Mutating an antibody Fv against a Hydrogenimonas STAS/SEC14 domain protein

The starting design is an antibody Fv, with a heavy chain (HC) and a light chain (LC), that has no reliable modelled position on its target, a STAS/SEC14 domain-containing protein from Hydrogenimonas. All structures and binding changes here are computed, not measured.

Target sequence: MQIKTSGVFIELTQADGEVYVEFTLVGKLTHEDYETFVPFIESAVKNLPPRSLNILVDMSRFEGWTLEAAWDDFKFGLEIRKDINKMAVVGDKKWEELFTKMAGWLISGKAKFFRSREDARSWLTGR

Starting design: VH: EVQLVESGGGLVQPGGSLRLSCAASGFTVDVYFMSWVRQAPGKGLEWVSVIDPGGDTSYADSVKGRFTISRHNSKNTLYLQMNSLRAEDTAVYYCARYYAEKQVWGQGTTVTVSS VL: DIVMTQSPSFLSASVGDRVTITCRASQGVRIYLAWYQQKPGKAPKLLIYAASDLGSGVPSRFSGSGSGTEFTLTISSLQPEDFATYYCQQYYSPPHFTFGQGTKLEIK

Computed backbone of the complex, before any changes:
């Protein structure tokens, strides 16, 4: 399933009781982006056990958040933190690496930073 | 140890200016939501301002246009520039790091606006 | 602004009592509601976030419930150190983080 907003492209796959979501972030994210995609993710994990969500976030074309969107991201992270099994962040900037470490402190699963989207996918799937 | 220490409070006349500082230790201010919260004497808590990791800011309506939150990342310090001060700005000002189940608050610094 | 209204504003109770404080939001805030404890001369301390999740190091006698516009903080067995003022805060949307007016809890 694919979801598109002005700043986010989302590919969602369900397999064997787990959810795989790939976020491609482009430009500056807004509150409207979060209003659009958050309900789909919430619905996808609603009836699943903890640690059923595997996330890839490609930040390579990402230019930041508006304040409202940054707060939405934080609130969403708090809401789903027990659902996350693995979170792979793809980028090349130091602050993206720090963001990944902070996410790892918040979630019950594991967060890891990658410079290659292919390496991130391999880690998420175990292949 | 994670710690926040406010300074720069004092007595100032209406219409005056003051800059508050909040020195952080044990963590890096530029990767958290950082805020100022104030408490007038005998009153409740009032949120004043927030700065996000990207540097975007927001303000309570009561201070918008008069107060400016900022930070200096190499000094690991948060600031609140307060201009056009009014008697109702009299309060203890706290800085806070907001993060999930763990929050850090400073001890507060007192600002008194009086003739 | 989302107005947060606490009830009661003042409460007197004995050690061992079960105490309940309520907080009503003028608009829905979903689960984005925090509770704070503040003792005289001290900074506030986070008790509850996300309506029901305990803050770090907070005793299990504290609990929170609710969503949308109605929230409660419960202390199941009041201890002497719980004598304080309690605030709710919505954090649904900046710049509109707002606090309730506070509930002063005194020990009989």
């Amino acid at each position: 399933m694919q979801i598109k907003t002005s700043g986010v492209f989302i590919e969602l796959t369900q397999a064997d009781g787990e959810v795989y979501v790939e976020f491609t972030l482009v430009g500056k994210l807004t509150h409207e982006d979060y209003e659009t995609f958050v309900p789909f993710i919430e619905s996808a994990v609603k009836n699943l056990p903890p640690r059923s969500l595997n996330i890839l976030v490609d930040m390579s074309r990402f230019e930041g958040w508006t304040l409202e969107a940054a707060w939405d991201d934080f609130k969403f992270g708090l809401e789903i933190r027990k659902d996350i099994n693995k979170m792979a962040v793809v980028g090349d900037k130091k602050w993206e690496e720090l963001f990944t470490k902070m996410a790892g402190w918040l979630i019950s699963g594991k967060a890891k930073f990658f410079r290659s989207r292919e390496d991130a996918r391999s880690w998420l799937t175990g292949r | 140890e994670v710690q926040l220490v406010e300074s720069g409070g004092g007595l100032v006349q209406p219409g005056g200016s003051l800059r508050l500082s909040c020195a952080a230790s044990g963590f890096t201010v530029d990767v958290y939501f950082m805020s100022w919260v104030r408490q007038a004497p005998g009153k409740g808590l009032e949120w004043v301002s927030v700065i996000d990791p990207g540097g975007d800011t927001s303000y309570a309506d009561s201070v918008k246009g008069r107060f400016t939150i900022s930070r200096h990342n190499s000094k690991n310090t948060l600031y609140l520039q307060m201009n056009s001060l009014r008697a109702e700005d009299t309060a203890v000002y706290y800085c806070a790091r907001y993060y999930a189940e763990k929050q850090v608050w400073g001890q507060g610094t007192t600002v008194t606006v009086s003739s | 602004d989302i107005v947060m209204t606490q009830s009661p504003s003042f409460l007197s109770a004995s050690v061992g009592d079960r105490v309940t404080i309520t907080c009503r939001a003028s608009q829905g805030v979903r689960i984005y509601l925090a509770w704070y404890q503040q003792k005289p001369g001290k900074a506030p301390k986070l008790l509850i976030y996300a309506a029901s999740d305990l803050g770090s190091g907070v005793p299990s006698r504290f609990s929170g419930s609710g969503s949308g516009t109605e929230f409660t903080l419960t202390i199941s067995s009041l201890q002497p150190e719980d004598f304080a003022t309690y605030y709710c805060q919505q954090y649904y949307s900046p710049p509109h983080f707002t606090f309730g007016q506070g509930t002063k809890l005194e020990i009989k």

Numbering runs sequentially along each chain. Each variant is built on the current lead, initially the starting design.

The first mutation is HC Tyr32→Trp in CDR-H1, where the tyrosine has no assignable contacts. Once it is made, the binder is predicted to grip the target about as tightly as before. The larger ring leaves the placement uncertain, and Tyr32 stays.

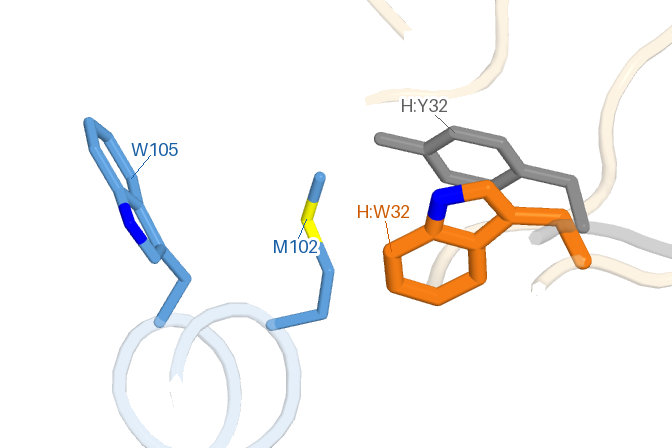
HC Tyr32→Trp near target Met102 and Trp105, with the old side chain gray, the new one orange and target residues blue. Throughout, dashed lines are the polar contacts of just the one model drawn; the text goes by what most predictions agree on, which may be fewer bonds.

Next is the neighbouring HC Phe33→Leu, also without known partners. The predicted affinity comes out behind the current lead's. With the complex still unsettled, contacts cannot explain why, and Phe33 is retained.

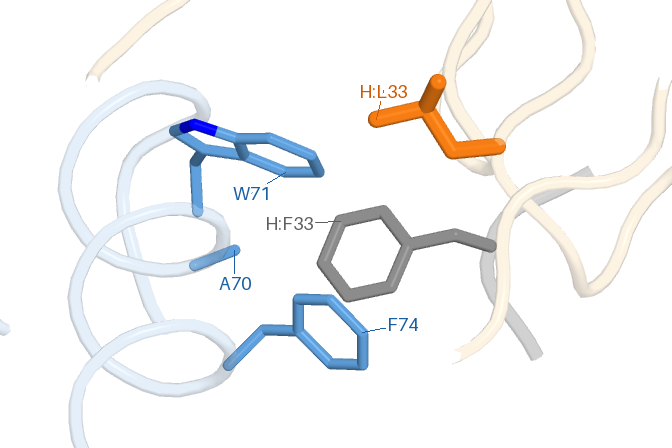
HC Phe33→Leu with target Ala70, Trp71 and Phe74.

HC Asp56→Glu/LC Tyr91→Trp alters CDR-H2 and CDR-L3, again at residues with no defined contacts. For this variant, the modelled interface binds far better, and it becomes the current lead. The Fv now sits on a largely helical face. HC Glu56 forms a salt bridge with target Lys28 and lies against target Thr66 and Leu67. LC Trp91 hydrogen-bonds to target Trp71 through backbone and packs against target Trp71, Phe74 and Leu78. Longer reach to the lysine and a broader ring on hydrophobic surface could both help, but their shares cannot be separated.

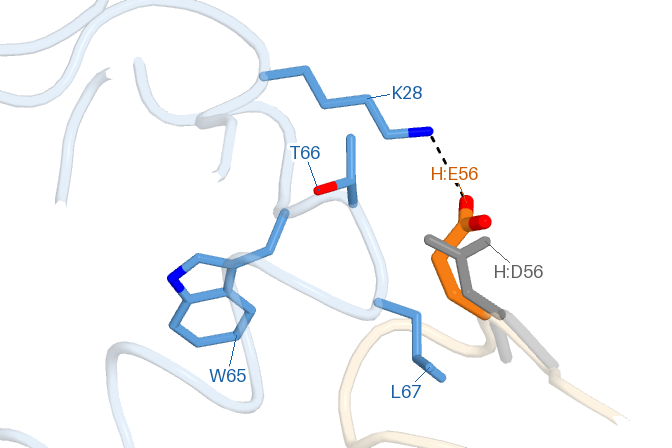
HC Asp56→Glu with target Lys28, Trp65, Thr66 and Leu67.

In LC Ile31→Ser/LC Pro94→Val, the isoleucine only grazes target Glu79, while the proline rests on target Leu67 and Trp71. Predicted engagement intensifies, and both mutations carry forward. Ser31 has no lasting contact, Val94 adds target Glu68 to the proline's partners, and LC Trp91 loses target Phe74. Shedding hydrophobic surface beside an acid, or freeing the loop from proline, may account for the gain.

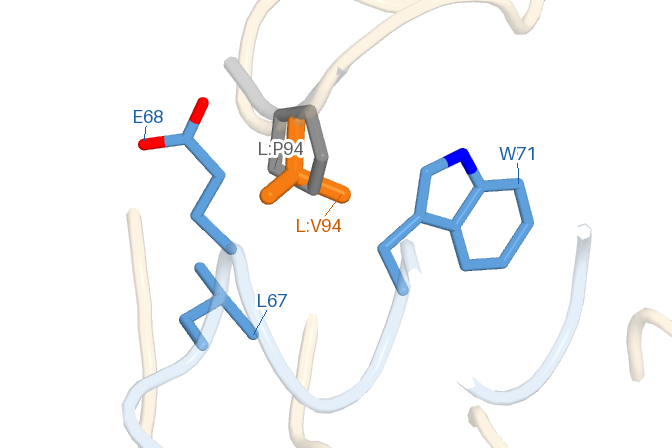
LC Pro94→Val with target Leu67, Glu68 and Trp71.

LC Tyr49→Ala/LC Tyr92→Leu replaces a framework tyrosine hydrogen-bonded to target Arg81 and a CDR-L3 tyrosine with a backbone hydrogen bond to target Lys75. The computed outcome is essentially no change, so the current lead stands. Ala49 loses touch with the target, while Leu92 preserves the backbone bond. Neither ring appears essential, although opposing effects could cancel.

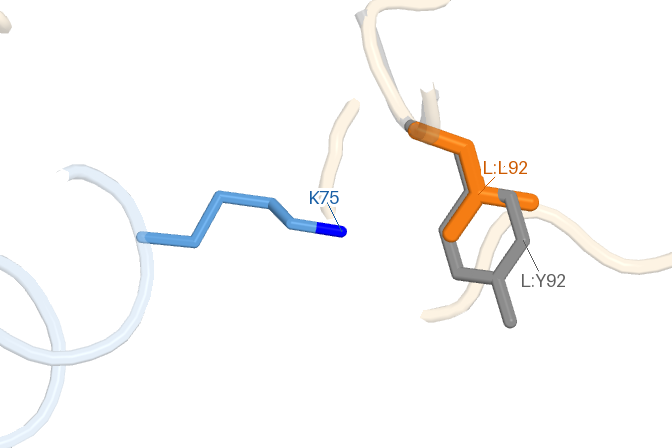
LC Tyr92→Leu with target Lys75.

HC Val31→Glu/HC Tyr99→His changes two neighbours of target Met102. The valine also packs against target Leu98 and Phe99; the tyrosine covers target Met102 and Leu106 and hydrogen-bonds to their backbone. With both mutations made, the binder is expected to grip more loosely, and they are dropped. Glu31 merely brushes target Leu98 and Met102, His99 only skims target Phe74, and HC Tyr98 comes off target Trp71. A charge and a smaller polar ring probably suit this greasy patch poorly.

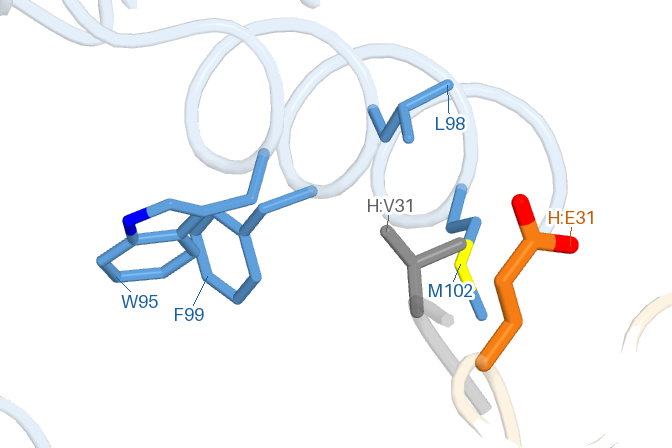
HC Val31→Glu with target Trp95, Leu98, Phe99 and Met102.

In HC Phe33→Leu/HC Lys102→Tyr, the phenylalanine sits on target Ala70 and Trp71, and the lysine has slight contact with target Trp105. Predicted affinity falls behind the current lead, which is kept. Leu33 trades target Ala70 for Phe74, and Tyr102 meets target Leu106. HC Glu56 gains packing on target Lys28, and LC Trp91 on target Phe74. These additions do not explain the decline, but Leu33 also fared worse alone, suggesting the aromatic ring matters.

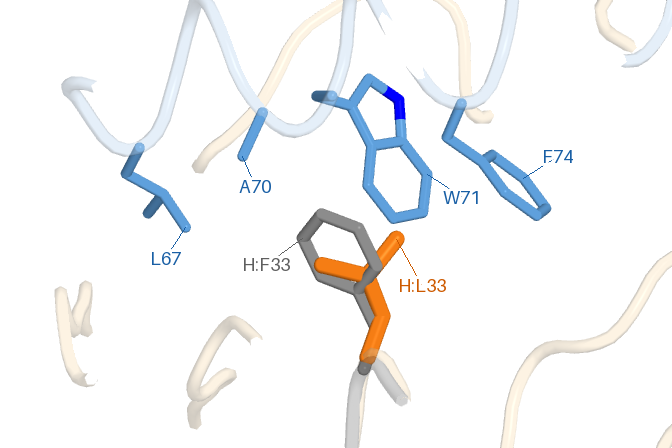
HC Phe33→Leu with target Leu67, Ala70, Trp71 and Phe74.

HC Asp30→Leu replaces a CDR-H1 acid at the fringe of target Trp95 and Leu98. The interface is predicted to bind better, making this the current lead. Leu30 settles against target Trp95. A nonpolar side chain plausibly covers the indole without the cost of stripping water from a carboxylate.

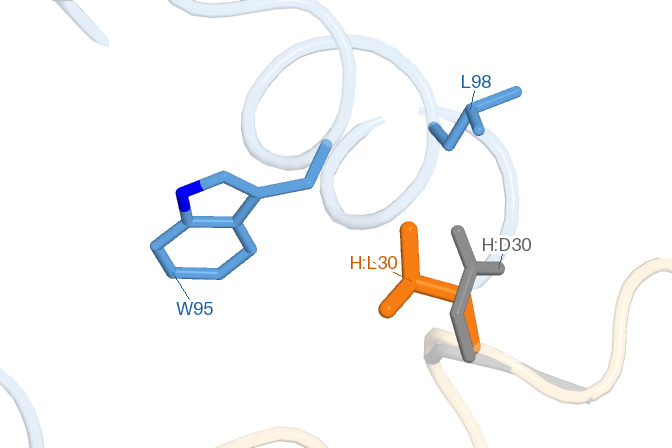
HC Asp30→Leu with target Trp95 and Leu98.

In HC Asp52→Ser/LC Pro95→Asn, the aspartate presses against target Leu67 and Ala70, and the proline has no persistent partner. Modelled engagement strengthens, and the pair is adopted. Ser52 touches the same two residues only lightly, Asn95 grazes target Leu67, and HC Val50 loses its packing there. Since packing thins, the benefit may come from removing a charge from nonpolar surroundings or from relaxing CDR-L3.

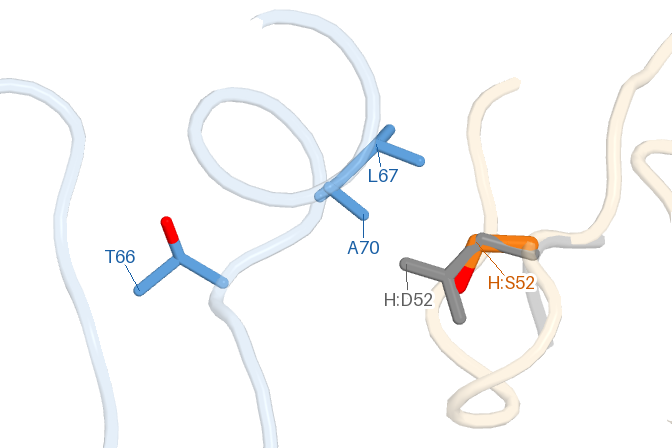
HC Asp52→Ser with target Thr66, Leu67 and Ala70.

LC Val94→Met/LC Phe97→Trp enlarges two CDR-L3 residues that lie on target Trp71, the valine also contacting target Leu67. The predicted result is a decline, and neither is kept. Both retain their partners, and LC Trp91 adds target Lys75. The contacts offer no clear cause, though the extra bulk may crowd an already filled space.

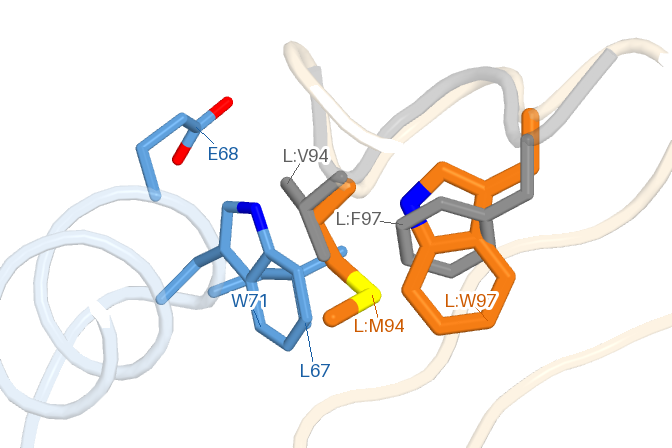
LC Val94→Met/LC Phe97→Trp with target Leu67, Glu68 and Trp71.

In HC Leu30→Ile/HC Ser58→Trp, the leucine leans on target Trp95 and the serine just reaches target Leu67. Once these are made, the computed grip is looser, so the current lead is unchanged. Trp58 packs against target Leu67, but Ile30 nearly loses target Trp95. Branching closer to the backbone may spoil that fit, although the new tryptophan could also be responsible.

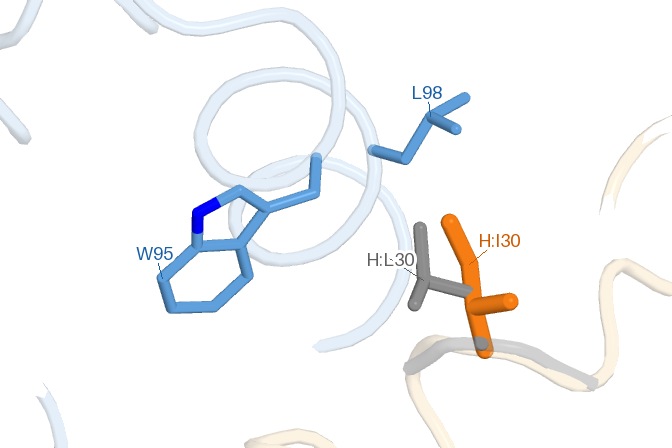
HC Leu30→Ile with target Trp95 and Leu98.

LC Tyr32→Ile replaces a CDR-L1 ring that lies along target Lys75 and hydrogen-bonds to target Glu79. Predicted affinity comes out far behind, and the tyrosine stays. Ile32 still contacts the lysine, and HC Tyr98 gains target Trp71, but the hydrogen bond is gone. Tyrosine likely works here by both covering the lysine's aliphatic stem and offering a hydroxyl to the acid.

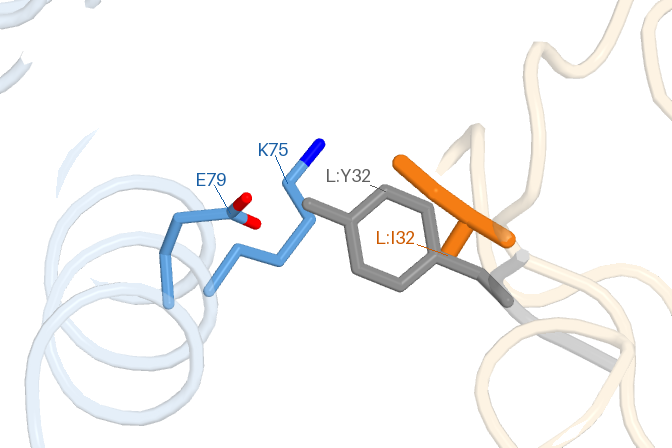
LC Tyr32→Ile with target Lys75 and Glu79.

HC Phe33→Ile/LC Trp91→Phe changes two aromatics around target Trp71. The phenylalanine also contacts target Ala70 and Phe74; the tryptophan has its backbone bond and reaches target Leu78. The modelled interface binds far worse, and the variant is set aside. Both replacements now pack only against target Trp71, though the backbone bond survives. LC Tyr49 swaps its bond to target Arg81 for packing on target Leu78, while HC Val50 picks up target Leu67 and HC Tyr98 target Trp71. These shifts apparently cannot replace the broad coverage of the original rings.

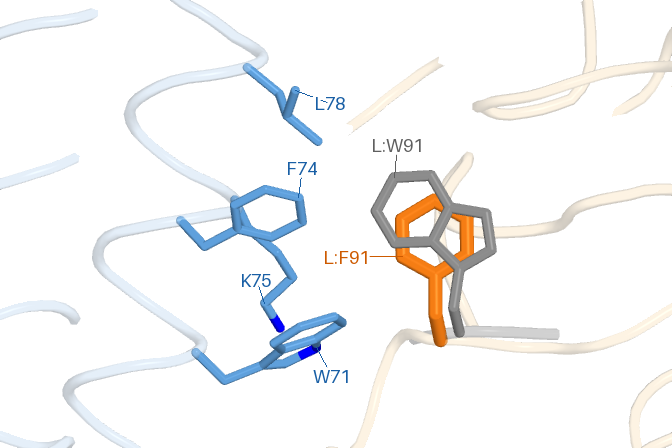
LC Trp91→Phe with target Trp71, Phe74, Lys75 and Leu78.

HC Tyr99→Phe removes the hydroxyl from a CDR-H3 residue that packs against target Met102, Trp105 and Leu106 and hydrogen-bonds to the backbone of the methionine and leucine. Predicted engagement increases, and this becomes the current lead. The bonds disappear, but the ring keeps its packing and adds target Phe74. The pocket seems to value nonpolar coverage over hydrogen bonding, consistent with the earlier histidine variant.

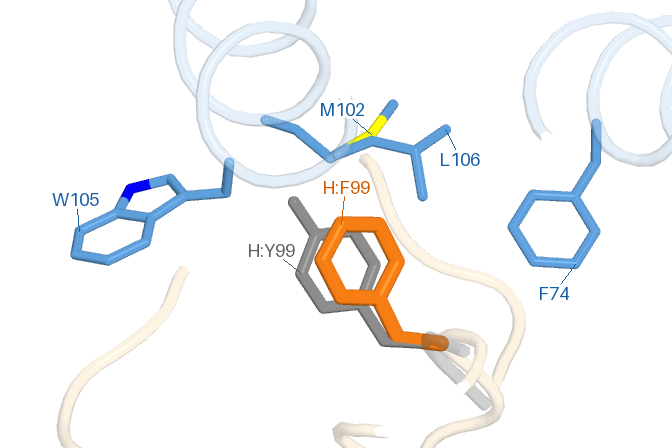
HC Tyr99→Phe with target Phe74, Met102, Trp105 and Leu106.

In HC Val31→Tyr/HC Ser52→Thr, the valine nestles against target Leu98, Phe99 and Met102, and the serine skims target Leu67 and Ala70. The computed outcome is a large decline, and both are discarded. Thr52 touches much as serine did, but Tyr31 loses target Phe99. HC Glu56 leaves target Thr66, HC Phe99 leaves target Met102, and HC Lys102 loses its hydrogen bond to the backbone of target Trp105. Such scattered losses suggest that added bulk, perhaps mainly the tyrosine, displaces the heavy chain.

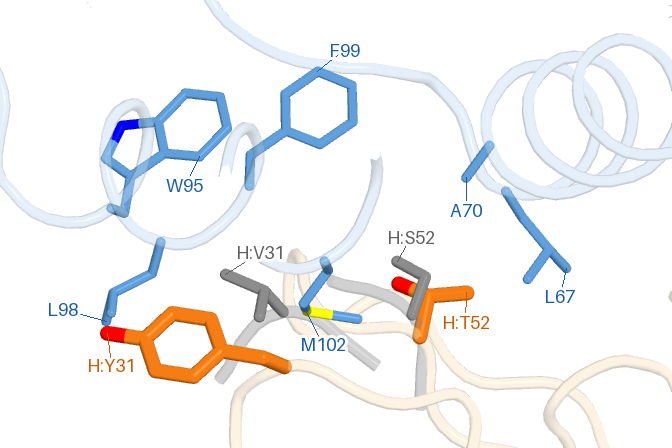
HC Val31→Tyr/HC Ser52→Thr with target Leu67, Ala70, Trp95, Leu98, Phe99 and Met102.

The best design overall carries HC Asp30→Leu/Asp52→Ser/Asp56→Glu/Tyr99→Phe and LC Ile31→Ser/Tyr91→Trp/Pro94→Val/Pro95→Asn. It has a confidently modelled interface and is predicted to bind far better than the start.

Final design: VH: EVQLVESGGGLVQPGGSLRLSCAASGFTVLVYFMSWVRQAPGKGLEWVSVISPGGETSYADSVKGRFTISRHNSKNTLYLQMNSLRAEDTAVYYCARYFAEKQVWGQGTTVTVSS VL: DIVMTQSPSFLSASVGDRVTITCRASQGVRSYLAWYQQKPGKAPKLLIYAASDLGSGVPSRFSGSGSGTEFTLTISSLQPEDFATYYCQQWYSVNHFTFGQGTKLEIK

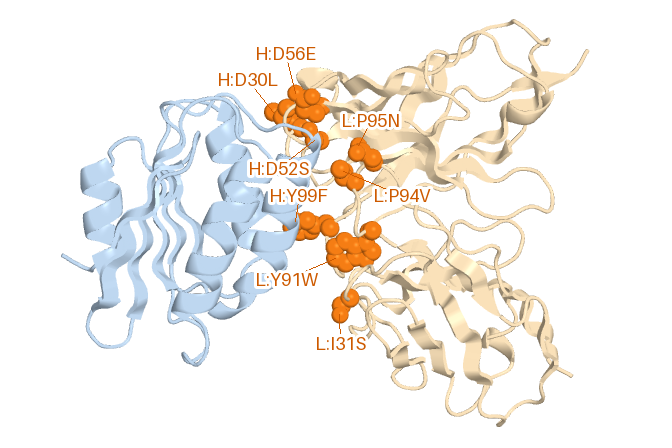
The whole final complex, with the target pale blue, the binder pale orange and side chains that differ from the start as orange spheres.

For this target, the predictions favor closely fitted nonpolar side chains over two adjoining helical patches. Around target Trp71, they favor the rings of HC Phe33 and LC Trp91, supported by LC Val94 and Phe97. Across target Trp95, Leu98, Phe99, Met102, Trp105 and Leu106, they favor leucine at HC 30, compact valine at HC 31 and phenylalanine at HC 99, with HC Tyr32 adding cover on the methionine.

The favored polar contacts lie around the rim. LC Tyr32 bonds to target Glu79 and has the clearest individual support. HC Glu56 pairs with target Lys28, HC Glu101 pairs with target Arg81, and LC 92 makes a backbone bond to target Lys75. HC Lys102 bonds to the backbone of target Trp105, despite sitting near the like charge of target Arg81.

The predictions disfavor acids against the hydrophobic face, aliphatic replacements for HC Phe33 or LC Tyr32, and a smaller ring at LC 91. Extra bulk at HC 31, 52 and 58 or LC 94 and 97 also looks unhelpful, though much of this evidence comes from paired mutations and does not isolate one position.